# Designing a minibinder for the ribonuclease P protein component

Target, ribonuclease P protein component: MNSWREARLRKHADYQSVYAASRKQFSASMTYFCRVRPADAPPVLPSAAIPRVGLTAGRVMGKAVERNRIKRRMREAVREHLQLLPGCVDVVLHPRKSVMTMEFTALSREVAEIFAKIAARIEREGVDALRAEQERQLAEPRKPWPGRARKPTPQKQAKP

Starting binder: PYYSEEFYEFKRRFQNALWDYLEELVLQEAEENGEELDLFELTEAVHEIFEDFMDIFDELMNQ

Predicted structure:
């Protein structure tokens, strides 16, 4: 379907924008990220706006066949539920390896739950409030791990 | 199953802390190697390691 093709998040820079504007979230079988697209993006008529979903599969030791199977199963599940997402969002999904072998009905349900949760948050909080929160996150420097802040210099120096 | 609210709260906190720690490790290794990682590369590297840890965690907790 050509509509699924248009709903794919493809550009490396768009993935970076999602990661910068959001925090990781977890479901049973995947990690996901979500942003509401900025209001000052190039004009796209609101009625023509569609959600975009990006899929990544880790490069943890696995055969290319395994990664392709995970992506194929994920694309199928996403296609079934894409209409649950409002048109103003970008979503990135990071499936875990278990997605390769889990029952497809369970995978599909999990994706539907993720998308419904995203849509519900947007309806509850509103697009403008979420954009403001995302802009605050973009303005903040990435914080170091709290334990590392107590140790400003790595102490792993060994003298031969 | 005997999974308490306390257990699910622990798992949620563990996942968040693990992810944040792995981000720091990946950034530290990249800095030591003189590499620059963008957010995409960082997130992908973290996810790969996070996946392995969570598989072990889930296996241990389901025994």
């Amino acid at each position: 379907m050509n509509s699924w093709r248009e709903a794919r998040l493809r550009k490396h820079a768009d993935y970076q924008s999602v990661y910068a504007a959001s925090r990781k979230q977890f479901s049973a079988s995947m990690t996901y990220f979500c942003r509401v697209r900025p209001a000052d993006a190039p004009p796209v008529l609101p009625s023509a706006a569609i959600p975009r979903v990006g899929l990544t599969a880790g490069r943890v030791m696995g055969k290319a066949v395994e990664r392709n199977r995970i992506k194929r199963r994920m694309r199928e599940a996403v296609r079934e539920h894409l209409q649950l997402l409002p048109g103003c969002v970008d979503v990135v999904l990071h499936p875990r390896k278990s997605v390769m072998t889990m029952e497809f009905t369970a995978l599909s349900r999990e994706v539907a739950e993720i998308f419904a949760k995203i849509a519900a948050r947007i309806e509850r909080e509103g697009v403008d409030a979420l954009r403001a929160e995302q802009e605050r996150q973009l303005a903040e420097p990435r914080k170091p791990w709290p334990g590392r802040a107590r140790k400003p210099t790595p102490q792993k120096q060994a003298k031969p | 199953p005997y999974y308490s609210e306390e257990f699910y709260e622990f798992k949620r906190r563990f996942q968040n802390a693990l992810w944040d720690y792995l981000e720091e490790l990946v950034l530290q290794e990249a800095e030591e190697n003189g590499e620059e990682l963008d957010l995409f590369e960082l997130t992908e590297a973290v996810h790969e390691i996070f996946e392995d840890f969570m598989d072990i965690f889930d296996e241990l907790m389901n025994q």

All structures and binding outcomes here are predictions from computed models of the interface, not measurements.

## 1. Q28E

Is the interaction with the target likely to be reinforced by Q28E? No, it is likely left as is, and the starting binder remains the working design.

Position 28, in the binder's first helix, only grazes the target's R148, whether it holds glutamine or glutamate. A negative charge could suit arginine, but no salt bridge forms. Elsewhere, binder L27 settles against the target's W145 as Y21 and E24 leave it, and binder E23 loses its salt bridge to the target's R142.

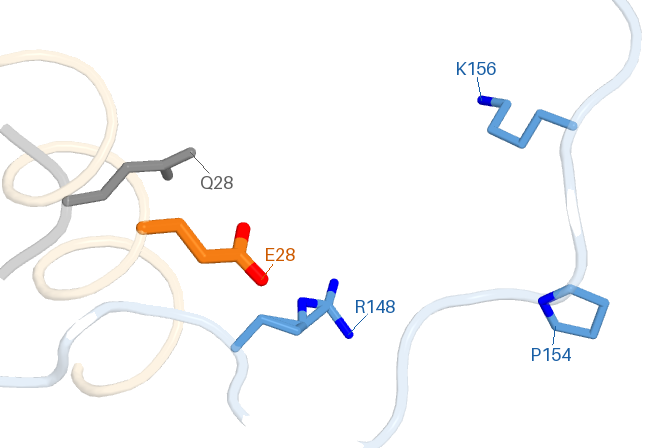
Q28E near the target's R148, P154 and K156, with the old side chain gray, the new one orange and target residues blue. Here and below, any dashes link polar atoms that lie close in one sampled model; the description keeps to bonds found in a majority of the models.

## 2. H47F

Weaker or stronger: the binder with H47F? Stronger, by prediction, so this becomes the working design.

Histidine at this position in the binder's second helix rests against the target's H94. Phenylalanine keeps that contact and also reaches the target's T31 and R96. The larger, nonpolar ring probably covers this patch more fully, with no polar nitrogens to satisfy when buried.

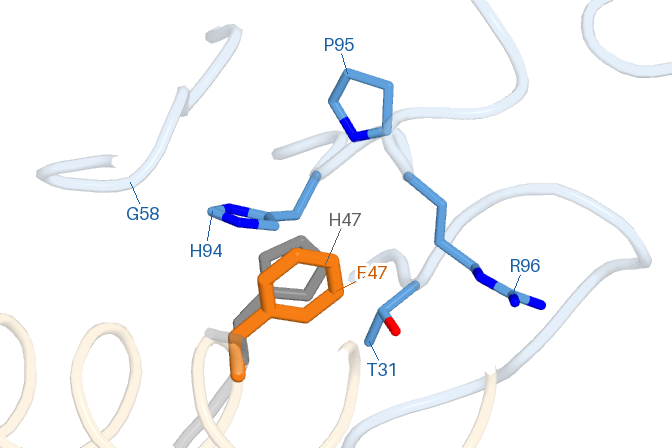
H47F with the target's T31, G58, H94, P95 and R96.

## 3. E31N/D38I

Does E31N/D38I confer improved recognition of the target? No, predicted recognition worsens sharply, and both substitutions are dropped.

The variant has no reliable modelled placement, so only the old contacts offer clues. Binder E31, in the first helix, has no lasting contact. D38, in the loop between the binder's helices, hydrogen-bonds to the target's H12 and lies against its Q16. Isoleucine's side chain cannot make that bond, which makes D38I the likelier culprit, though the pair cannot be separated.

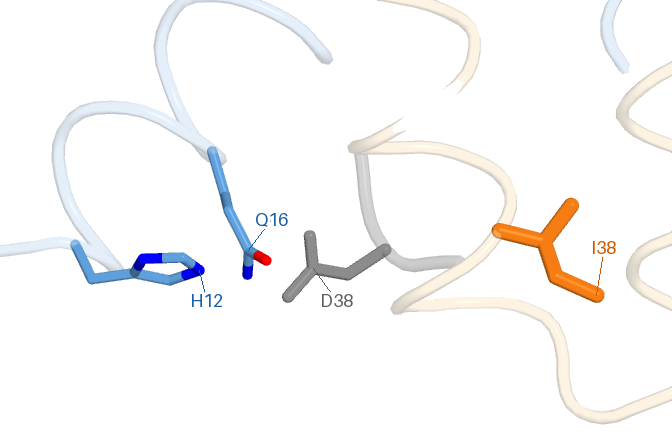
D38I by the target's H12 and Q16, with the variant overlaid on the earlier design's pose.

## 4. F40Y

Tighter or looser binding after F40Y? Neither, really, in the model, and the working design keeps phenylalanine.

Early in the binder's second helix, F40 nestles among the target's helical residues H12, Y15 and Y19. Tyrosine preserves this aromatic packing and adds the target's Q16, while binder E24 loses its contact with the target's P144 and its hydrogen bond to the W145 backbone. The site seems to accept either ring.

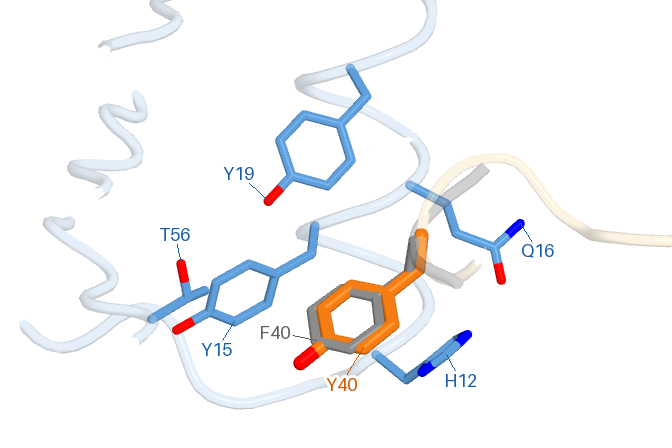
F40Y among the target's H12, Y15, Q16, Y19 and T56.

## 5. Q15R/M54F

Would the Q15R/M54F variant outcompete the working design for the target? No, it is predicted to lose by a wide margin and is set aside.

In the working design, Q15 of the first helix leans on the target's F26, and M54 of the second has a backbone hydrogen bond with the target's R96. The variant cannot be positioned with confidence. Arginine might be repelled by this basic target, or a rigid ring might fit poorly where methionine can flex, but neither substitution is tested alone.

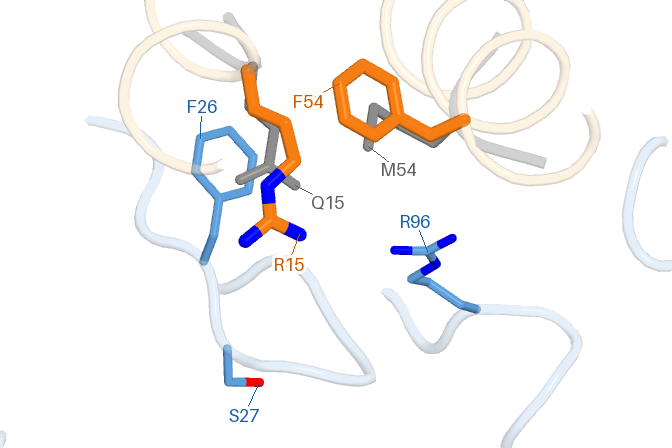
Q15R/M54F with the target's F26, S27 and R96.

## 6. N16H/E48A

Is the N16H/E48A variant worse at binding the target than the working design? No, it is predicted to be better, and both substitutions are carried forward.

In the binder's first helix, N16 merely brushes the target's K24 and F26, whereas histidine packs against both, plausibly because its ring offers more surface. In the second helix, E48A trades a salt bridge with the target's R59 for a light touch on V60. Binder F40 also replaces E44 against the target's T56, and binder E24 loses its hydrogen bond to the target's W145 backbone. Credit belongs to the pair, which shows that a design can give up a salt bridge and still improve.

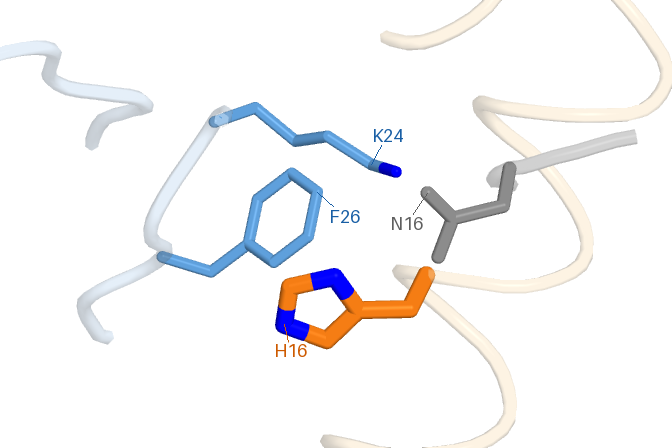
N16H beside the target's K24 and F26.

## 7. Q15H/L39E

Is the interaction likely to be reinforced by Q15H/L39E? No, it is likely to be severely undermined, and the working design stands.

Histidine at binder position 15 still meets the target's F26. At the start of the second helix, L39 lies against the target's Y19 and A20. Glutamate there keeps A20, reaches Q16 and forms a salt bridge with R142, but abandons Y19. Binder E44 gains a hydrogen bond to that tyrosine, while F40 slips off the target's T56. Putting a charge on a hydrophobic patch may cost more than the new polar bonds repay, although Q15H could contribute too.

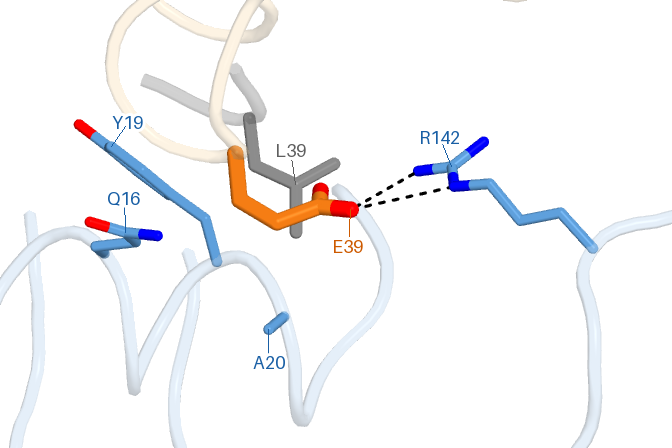
L39E with the target's Q16, Y19, A20 and R142.

## 8. N33L

Weaker or stronger: the binder with N33L? Weaker, the model suggests, so asparagine stays.

Neither side chain at this position, near the end of the binder's first helix, holds on to the target. The only difference is that binder D20 gains contact with the target's W145, which does not explain the decline. Asparagine often helps a helix turn into a loop, and leucine may do that less well.

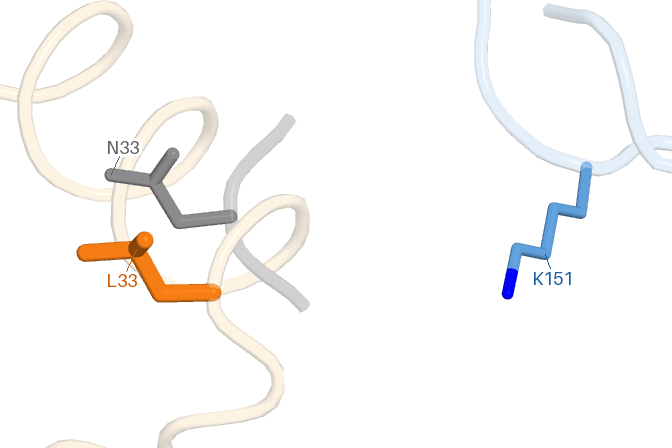
N33L near the target's K151.

## 9. E32W

Does E32W confer improved recognition of the target? No, computed recognition worsens, and the substitution is discarded.

E32, late in the binder's first helix, makes glancing contact with the target's K151. Tryptophan finds no stable partner. The change may remove a loose attraction to a basic stretch of the target while leaving a large hydrophobic ring exposed.

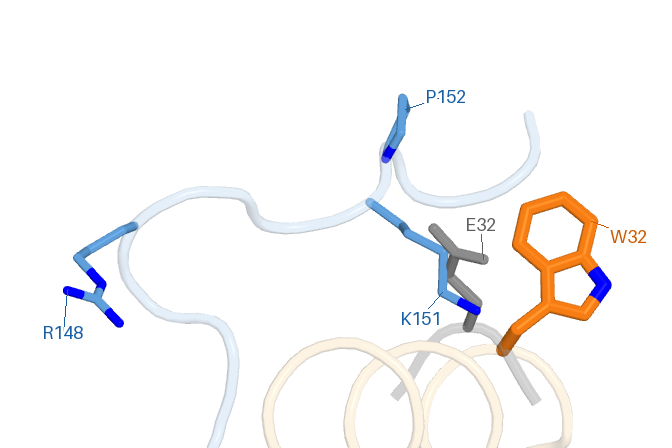
E32W near the target's R148, K151 and P152.

## 10. E31Q/F50L

Tighter or looser binding after E31Q/F50L? Neither is predicted, and the working design is unchanged.

Binder position 31 stays out of steady contact with or without its charge. In the second helix, leucine at 50 sits against the target's F26 as phenylalanine does, suggesting that this contact need not be aromatic. Binder F47 picks up the target's M61 and binder E51 forms a salt bridge with the target's R96, without a net benefit.

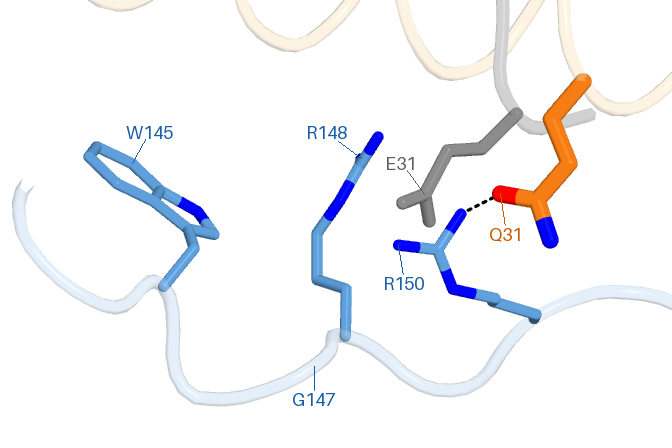
E31Q near the target's W145, G147, R148 and R150.

## 11. E24R/F47L

Would the E24R/F47L variant outcompete the working design? No, it is expected to lose heavily, and neither substitution is kept.

No dependable pose emerges. Beforehand, E24 of the binder's first helix rests on the target's W145, and F47 covers the target's T31, H94, P95 and R96. Leucine may be too small to span that patch, and arginine brings positive charge near a loop already rich in it. Either or both could be responsible.

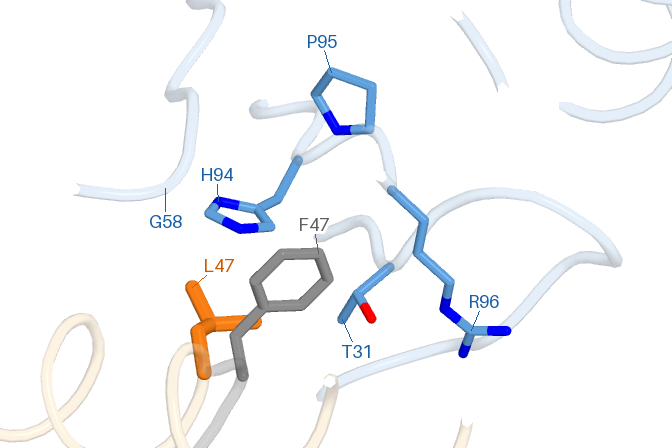
F47L with the target's T31, G58, H94, P95 and R96.

## 12. L27K/E51S

Is the L27K/E51S variant worse at binding the target than the working design? No, it is predicted to be much better, and it becomes the working design.

Position 27, in the binder's first helix, has no persistent contact as leucine or lysine. In the second helix, E51 presses against the target's R96 and K97 and hydrogen-bonds to the K97 backbone, while serine only skims M61 and R96. Meanwhile, binder F47 gains the target's M61. A smaller side chain may let the helix seat better, and lysine may suit an exposed position, but the contacts do not account for so large a gain or divide the credit.

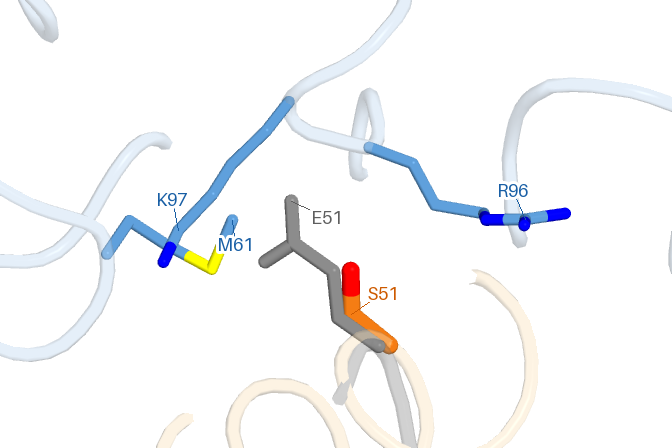
E51S beside the target's M61, R96 and K97.

## 13. F7Y/E36K

Is the interaction likely to be reinforced by F7Y/E36K? No, it is likely to stay about the same, and the pair is not adopted.

Binder positions 7, in the first helix, and 36, in the loop, lack lasting contact before and after, which probably explains why an added hydroxyl and a reversed charge matter little. Binder E24 leaves the target's W145 at no evident cost.

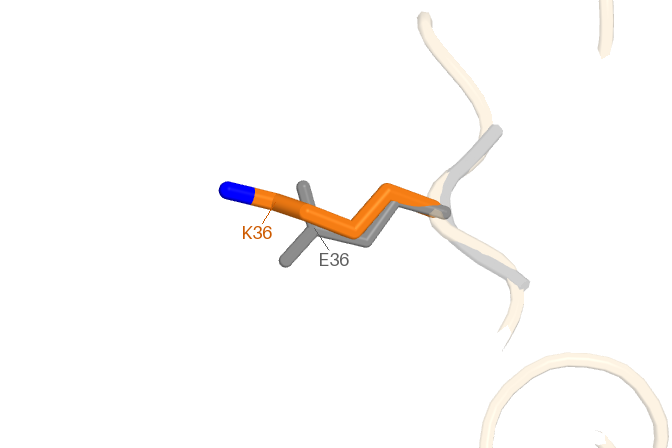
E36K, with no target residue close enough to draw.

## 14. L25F

Weaker or stronger: the binder with L25F? Far weaker, by prediction, so leucine is retained.

L25, in the binder's first helix, does not steadily engage the target, yet the variant has no trustworthy bound arrangement. Contacts cannot explain this. Perhaps leucine helps hold the binder's two helices together, and a bulkier ring disturbs their alignment.

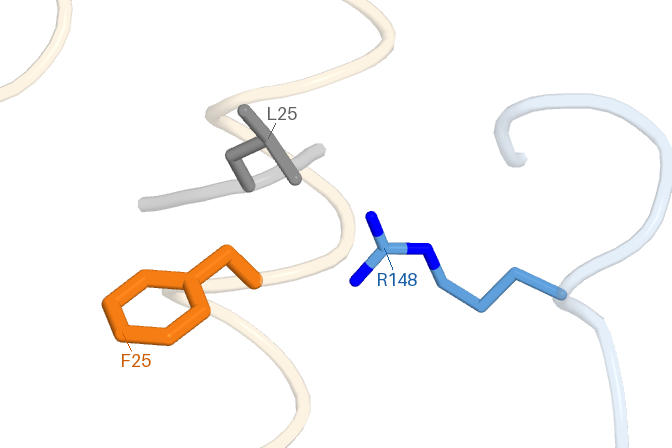
L25F near the target's R148, with the variant overlaid on the earlier design's pose.

## 15. E36K

Does E36K alone confer improved recognition of the target? No, predicted recognition is essentially unaffected, and glutamate stays.

This binder loop position remains clear of the target with either charge, as it does when paired with F7Y. Binder F47 adds contact with the target's V60, to no noticeable advantage.

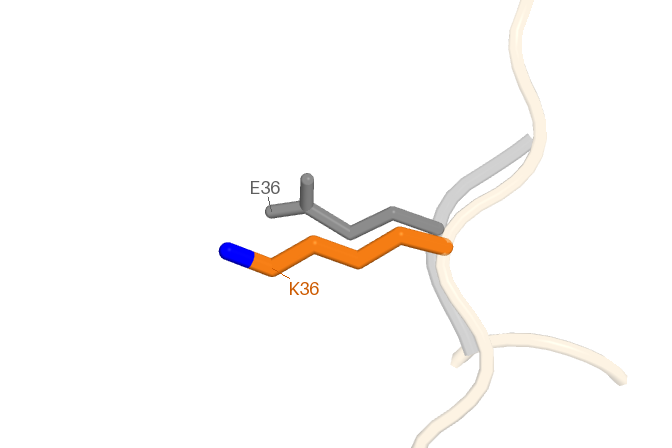
E36K, with no target residue within drawing range.

## 16. E35I

Tighter or looser binding after E35I? Neither, according to the model, and the working design carries on unchanged.

Also in the binder's loop, position 35 has no settled target contact as glutamate or isoleucine. Added hydrophobicity presumably achieves little without a surface to cover.

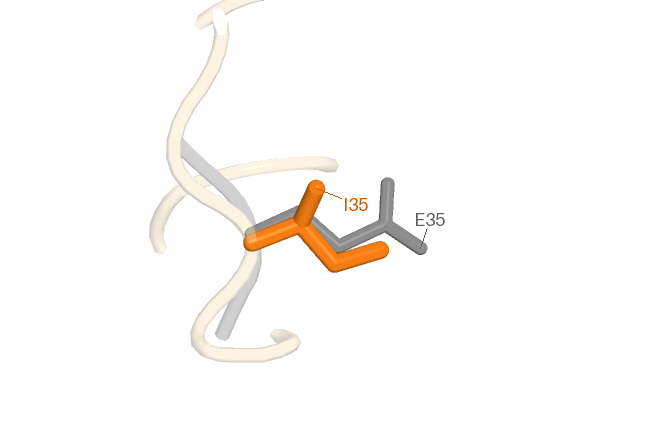
E35I, with no target residue near enough to show.

## What the predictions favor

The best design carries N16H/L27K/H47F/E48A/E51S. It has a confidently modelled interface and is predicted to bind far better than the starting binder.

Final binder: PYYSEEFYEFKRRFQHALWDYLEELVKQEAEENGEELDLFELTEAVFAIFSDFMDIFDELMNQ

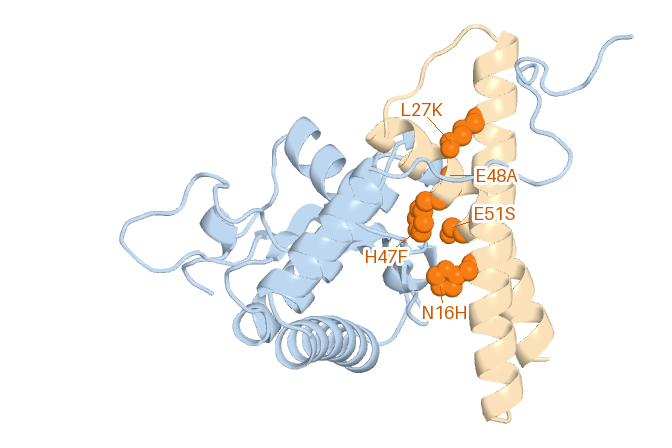
The final complex, with the target pale blue, the binder pale orange and side chains that differ from the start as orange spheres.

The predictions favor broad packing across the target's strands. The clearest single lesson is phenylalanine at binder position 47, covering the target's T31, M61, H94, P95 and R96. Binder W19 spans the target's K24, F26, T31 and F33, and Q15, H16 and F50 gather around that same F26, with leucine apparently acceptable at 50. Against the target's helical patch around Y19, the models favor hydrophobic L39 and an aromatic ring at 40, with T43 alongside.

Polar contacts frame this packing. Binder D20 pairs with the target's K24, E23 with R142, and D55 and D58 with R96, while D38 hydrogen-bonds to H12 and Q16, and E44 to T56. Acid is not needed everywhere, however: small side chains at binder positions 48 and 51 appear in the improved designs, each introduced with a partner substitution.

The predictions argue against phenylalanine at binder position 25, tryptophan at 32 and leucine at 33. On evidence from paired substitutions only, they also discourage replacing binder Q15, D38 or M54, reversing the charge at 24, putting a charge at 39, or shrinking F47.